# Tuning a minibinder against a Tox-SHH protein

The target is a Tox-SHH domain-containing protein from Candidatus Nucleicultrix amoebiphila, possibly just one domain of it. Its site is mostly helical, mixing lysines and arginines with neutral polar and hydrophobic residues.

Target sequence: MGEYRHTGGHHVHAKKAFEGHINYDPKKGFSISNEYMKSLGIDHLKVTSTQRRLFGELAKSGKPNTLKEHTRIAVESLVSGGEGKLTYNQARNIVSKSLKSLKAANVKTPTTIPWNS

Starting binder: QLDDEFSSEPLRLLRRILRRRARRGDREAEAALRAIDRLLDGDGADQAIAAAYDVALSMSDEVYSLGYVVFYFLVSLANGDTDDVEELLREAA

A model of the two together, with the target as the first chain:
Amino acid sequence: MGEYRHTGGHHVHAKKAFEGHINYDPKKGFSISNEYMKSLGIDHLKVTSTQRRLFGELAKSGKPNTLKEHTRIAVESLVSGGEGKLTYNQARNIVSKSLKSLKAANVKTPTTIPWNS
Amino acid sequence: QLDDEFSSEPLRLLRRILRRRARRGDREAEAALRAIDRLLDGDGADQAIAAAYDVALSMSDEVYSLGYVVFYFLVSLANGDTDDVEELLREAA
Repeated sequence: MGEYRHTGGHHVHAKKAFEGHINYDPKKGFSISNEYMKSLGIDHLKVTSTQRRLFGELAKSGKPNTLKEHTRIAVESLVSGGEGKLTYNQARNIVSKSLKSLKAANVKTPTTIPWNS
Repeated sequence: QLDDEFSSEPLRLLRRILRRRARRGDREAEAALRAIDRLLDGDGADQAIAAAYDVALSMSDEVYSLGYVVFYFLVSLANGDTDDVEELLREAA
């Protein structure tokens, strides 16, 4: 896991959330590789599908579109979308590194709710 | 591991910083201190990390708050990320 340009695979915080953010570069987005997910028996499509469902719920909830809500979604996407192959603590570990990457880039706020069109 | 001698020294320093902030009325520092105290009281690292995560997501409007710093500190310490631990101590101060 690391920068997307080296790992490919899945952006831990959805890259679509930051489209148009002046400081965000999706190639540097913290990501987990397809090889990593496969080694755990995780289907990348199920992780993304869970992520999309949870962003739909955020859009309908009336809650503000904050990085805190996106962080909750990132953790739940890995655990539920990974069908329990990752524990919540393992997911929190991965997501903490993604937050560090965003903090280092001075990205504090998502620009949009992904898949909300 | 968090029982490493080096790991114990960073935890003592962080706890002292959090106690100082809590005495000044910082409720987030007080909550984060309780998360760390679970570890020192013999709860596992996983339970302390989960508690710090909850503080980070619930106590402040700022995303990169003191709660986030403590959460990431505990994860970094558990992973043996020495450089991150030192940076996070400076940030918490």

All structures and binding outcomes here are computed rather than measured. Each mutant modifies the working design, the best binder so far, and its swaps are kept only where stated.

## A to E at position 56, L to A at 57, Y to F at 68

Binder A56 grazes target K68, L57 contacts target K68, T71 and R72, and Y68 meets target L99 and K103. What follows from swapping all three?

Prediction: The mutant ranks far worse, with no reliable pose. Lost leucine packing may contribute, but no swap is isolated.

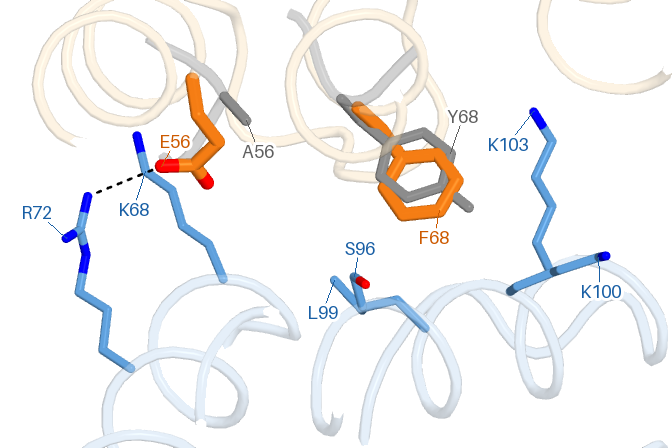
Swaps Y to F at 68 and A to E at 56 (old gray, new orange), with target K68, R72, L99 and K103 in blue. Dashes in these pictures mark polar contacts in a single prediction; the description keeps to bonds found in a majority of the models.

## E to K at position 62

Binder loop residue E62 only brushes target K68. Does its charge matter?

Prediction: Predicted binding is sharply reduced, and the pose becomes uncertain. The lysine-rich site probably repels added positive charge.

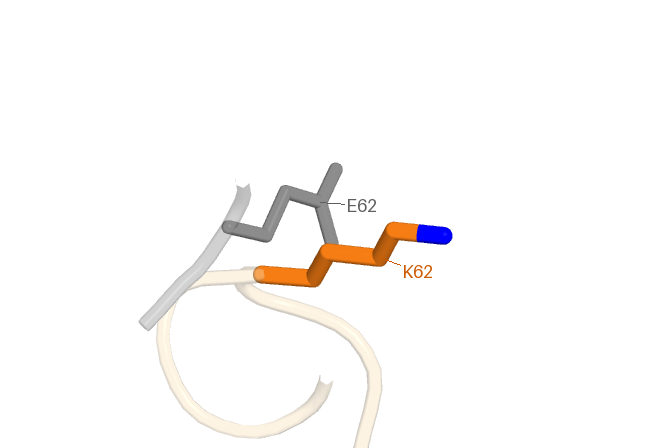
E to K at 62, with no target residue close enough to draw.

## I to L at position 49, Y to E at 72, D to E at 84

Binder I49 grazes target N89, Y72 rests on target S96 and K100, and D84 pairs with that lysine. How does this mutant fare?

Prediction: It ranks much worse, and the pose shifts. L49 meets target N89, E72 hydrogen-bonds to target S96, and E84 pairs with target K97. Leaving target K100 may be costly.

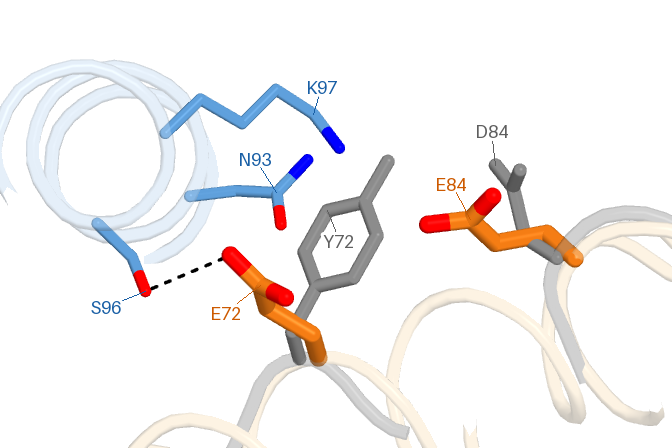
Y to E at 72 and D to E at 84 near target N93, S96 and K97, with the old binder overlaid on the new pose.

## Q to A at position 47, Y to F at 68, E to D at 91

Binder Q47 skims target N89, Y68 contacts target L99 and K103, and E91 salt-bridges that lysine. What does trimming them do?

Prediction: The predicted effect is strongly negative. Without a dependable pose, the cause is unclear.

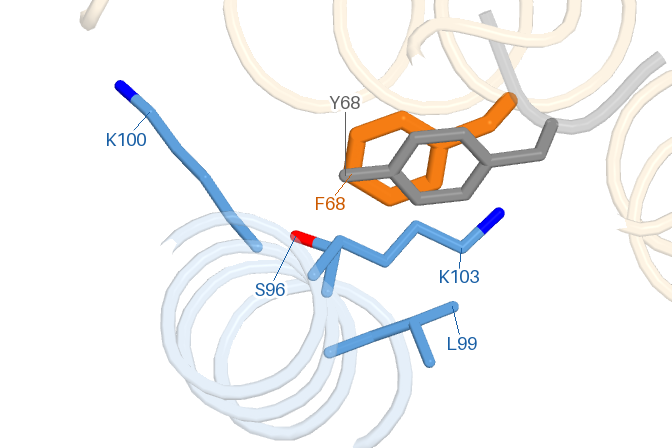
Y to F at 68, with target S96, L99, K100 and K103.

## E to N at position 91

What if binder E91, which pairs with target K103, becomes neutral?

Prediction: The modelled interaction gets much weaker, and placement is uncertain. Losing the charge pair is the likely reason.

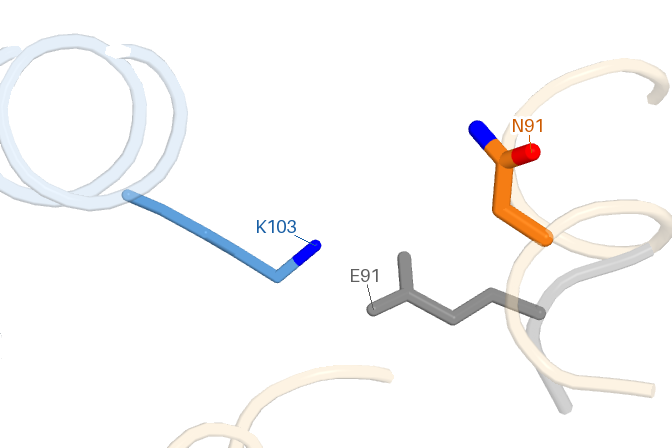
E to N at 91 beside target K103, with the mutant overlaid on the earlier pose.

## D to Q at position 46

Binder D46, in helix 3, packs against and hydrogen-bonds to target N89. How does glutamine compare?

Prediction: Predicted binding is reduced. Q46 still engages that asparagine, but losing a backbone hydrogen bond and a negative charge may matter.

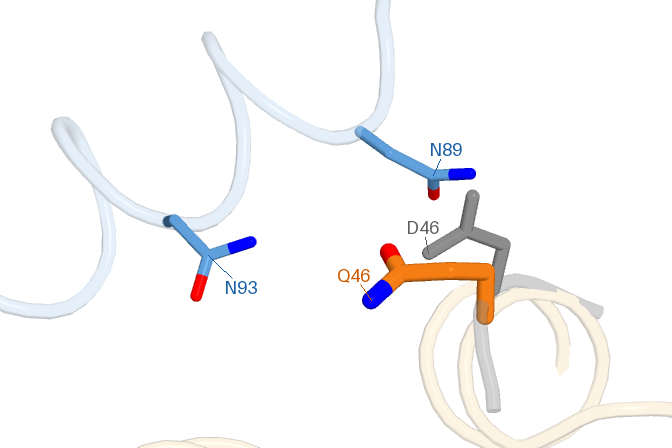
D to Q at 46, with target N89 and N93.

## D to Y at position 46, Y to Q at 68

Binder D46 holds target N89, while Y68 lies against target L99 and K103. What happens when both change?

Prediction: This mutant ranks far worse and lacks a credible pose. Removing either the acid or the ring could be responsible.

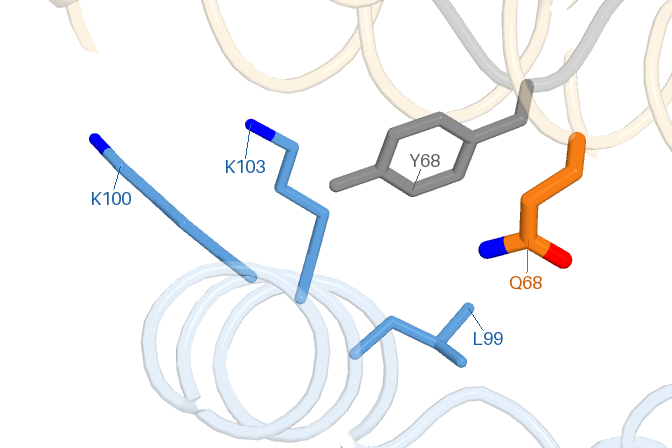
Y to Q at 68, with target L99, K100 and K103.

## L to M at position 57, S to D at 76

Binder L57 contacts target K68, T71 and R72, while S76, in helix 4, has no lasting partner. What is the effect?

Prediction: Predicted binding is greatly improved, and both swaps enter the working design. D76 salt-bridges target K100, and M57 adds a backbone hydrogen bond to target K68, which also pairs with binder D61. Charge matching and methionine's flexibility may both help.

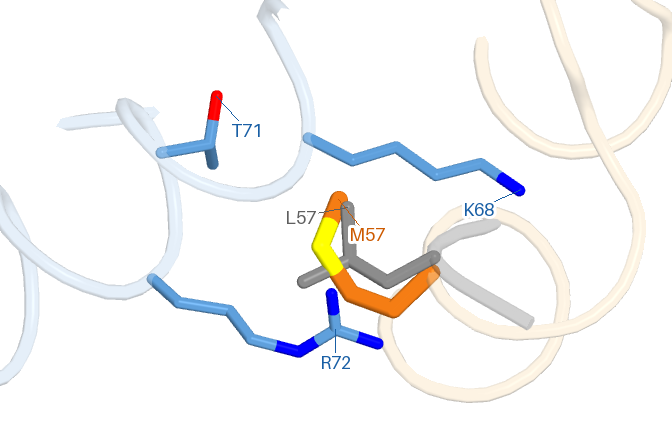
L to M at 57, with target K68, T71 and R72.

## Y to R at position 64, F to H at 71

Binder Y64 touches target K103, N106 and K108, and F71 sits against target R92 and S96. How do these swaps rank?

Prediction: Far worse, with no trustworthy pose. Arginine may repel the lysines, and histidine may pack less well.

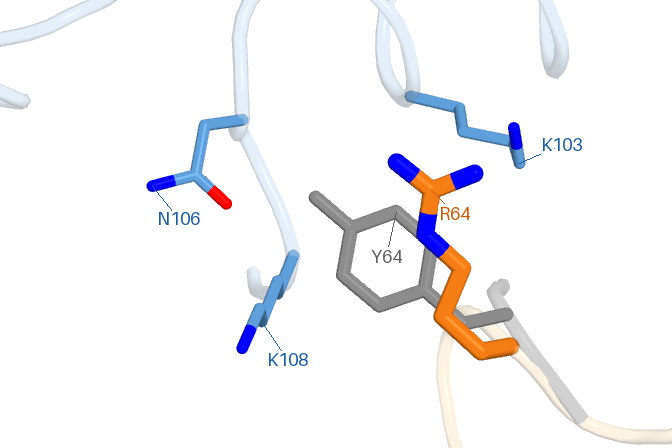
Y to R at 64 near target K103, N106 and K108, with the mutant overlaid on the earlier pose.

## A to F at position 56, M to L at 57, E to W at 87

Binder A56 grazes target K68, M57 contacts target K68, T71 and R72, and E87 pairs with target K103. What do more hydrophobic residues bring?

Prediction: The modelled interaction gets far weaker. F56 gains packing on target K68, T71 and L99, but L57 loses target T71 and R72, and W87 touches target K103 without a salt bridge. The losses may outweigh the gain.

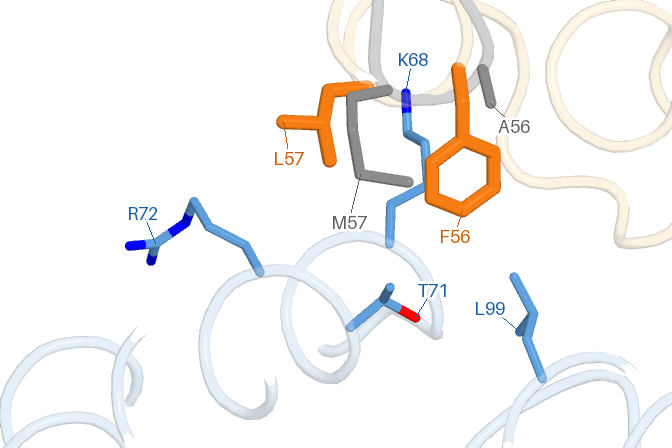
M to L at 57 and A to F at 56, with target K68, T71, R72 and L99.

## L to I at position 2

Binder loop residue L2 makes no stable target contact. Does isoleucine change anything?

Prediction: Predicted binding is essentially unchanged, probably because I2 also stays off the interface.

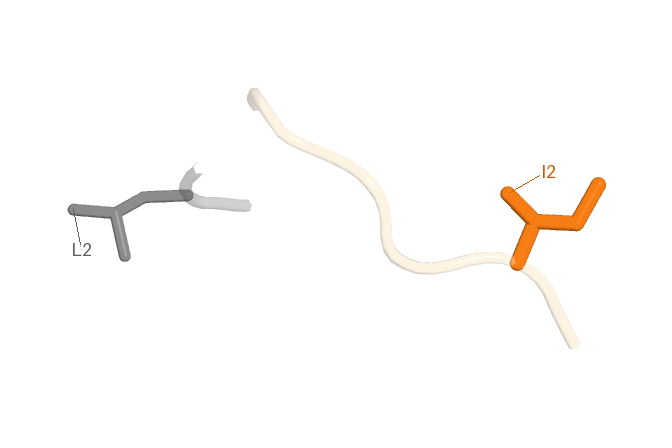
L to I at 2, with the old binder overlaid on the new pose and no target residue nearby.

## Y to D at position 64, Y to F at 68, E to D at 91

Binder Y64 meets target K103, N106 and K108, Y68 touches target L99, and E91 pairs with target K103. Which way does this combination go?

Prediction: The predicted effect is positive, and all three swaps are kept. D64 salt-bridges target K108, F68 contacts target K68 and L99, and D91 retains its lysine partner. The new charge pair plausibly helps. The swaps at 68 and 91 earlier appeared in a much poorer mutant, so context seems important.

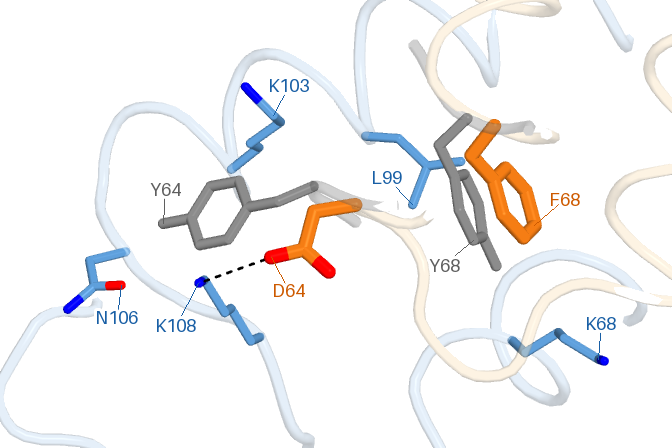
Y to D at 64 and Y to F at 68, with target K68, L99, K103 and K108.

## M to W at position 57

Binder M57 lies against target K68 and R72. How does tryptophan do there?

Prediction: Predicted binding is greatly reduced, with no convincing pose. The rigid rings are probably too bulky here.

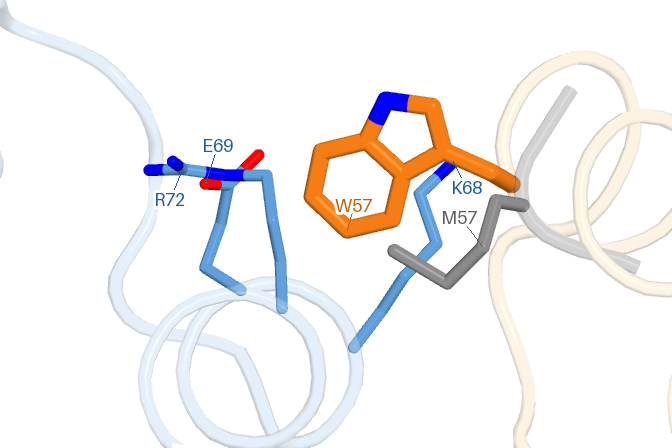
M to W at 57, with target K68, E69 and R72.

## Y to W at position 53

Binder Y53, in helix 3, covers target V75 and R92. What does a larger aromatic do?

Prediction: The mutant ranks about the same. W53 also reaches target T71 and R72, but losses elsewhere may offset that.

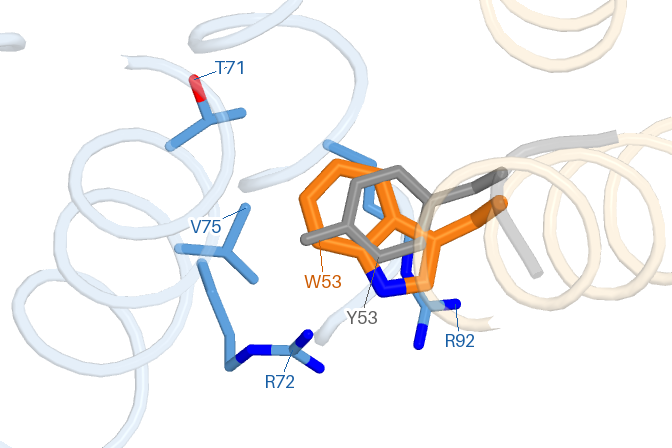
Y to W at 53, with target T71, R72, V75 and R92.

## N to Y at position 79

Binder N79, in helix 4, hydrogen-bonds to target N93. What about tyrosine?

Prediction: The modelled interaction gets weaker. Y79 bonds to the backbone of target N89 and merely rests on target N93, apparently a poor trade.

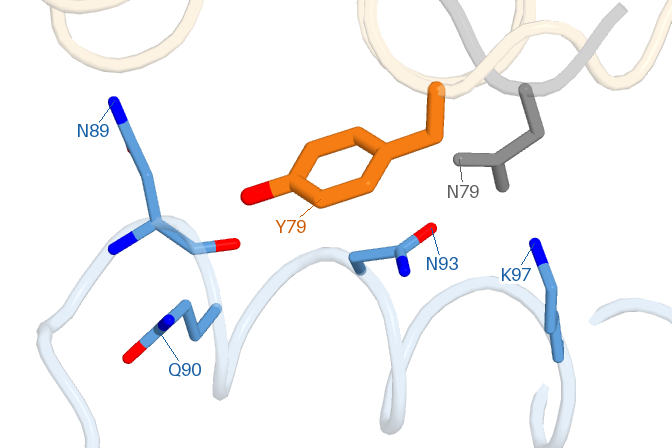
N to Y at 79, with target N89, Q90, N93 and K97.

## A to M at position 56, D to I at 76

Binder A56 brushes target K68, and D76 pairs with target K100. Where does this mutant land?

Prediction: It ranks far worse. M56 only skims the target, and I76 has no lasting contact. The lost salt bridge is a likely contributor.

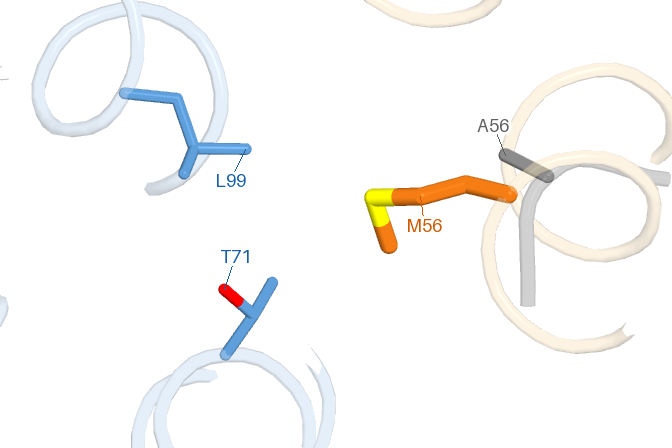
A to M at 56, with target T71 and L99.

## I to V at position 36

Binder I36, in helix 2, has no persistent target contact. Does shortening it matter?

Prediction: Predicted binding is improved, and the swap is kept. V36 also stays off the target, so its contacts offer no explanation. Elsewhere, binder M57 regains target T71 and binder D61 pairs again with target K68, perhaps through subtle repacking.

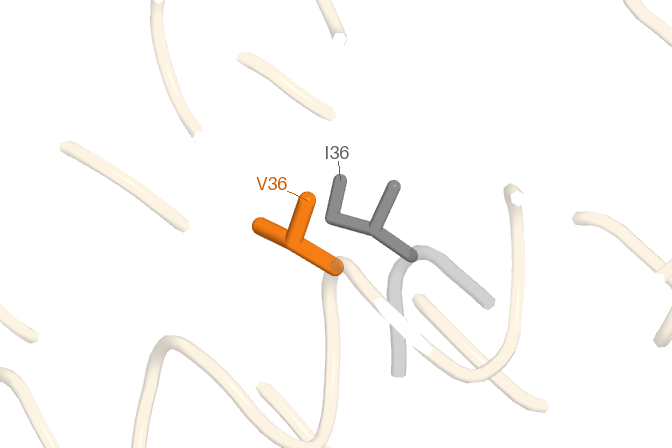
I to V at 36, with no target residue close enough to draw.

## What this target wants

The best design ranks far better than the start and carries V36, M57, D64, F68, D76 and D91.

Final sequence: QLDDEFSSEPLRLLRRILRRRARRGDREAEAALRAVDRLLDGDGADQAIAAAYDVAMSMSDEVDSLGFVVFYFLVDLANGDTDDVEELLRDAA

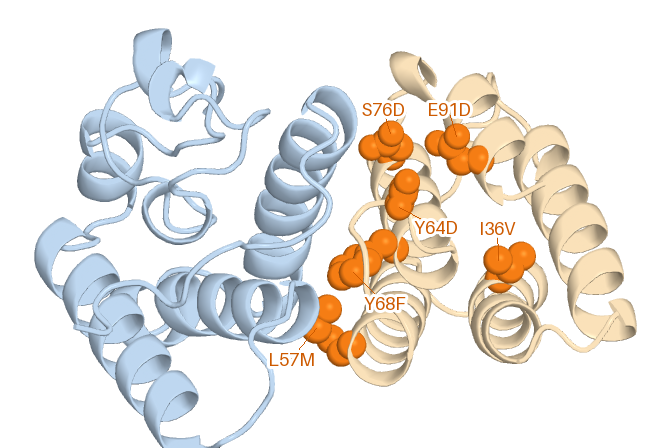
The final complex, with the target pale blue, the binder pale orange and changed side chains as orange spheres.

The predictions favor acids facing the target's lysines: binder D61 at target K68, D64 at target K108, D76 and D84 at target K100, and E87 and D91 at target K103.

They also favor a hydrophobic center, with an aromatic at binder position 53, flexible M57 against target T71 and R72, and binder V63, F68, F71 and Y72 around target L99. At the edge, small polar binder residues D46 and N79 suit target N89 and N93.

On the binder, the predictions argue against lysine at 62, neutral asparagine at 91, tryptophan at 57 and tyrosine at 79. Larger residues at 56 and arginine at 64 also look unfavorable, though they appear only alongside other swaps.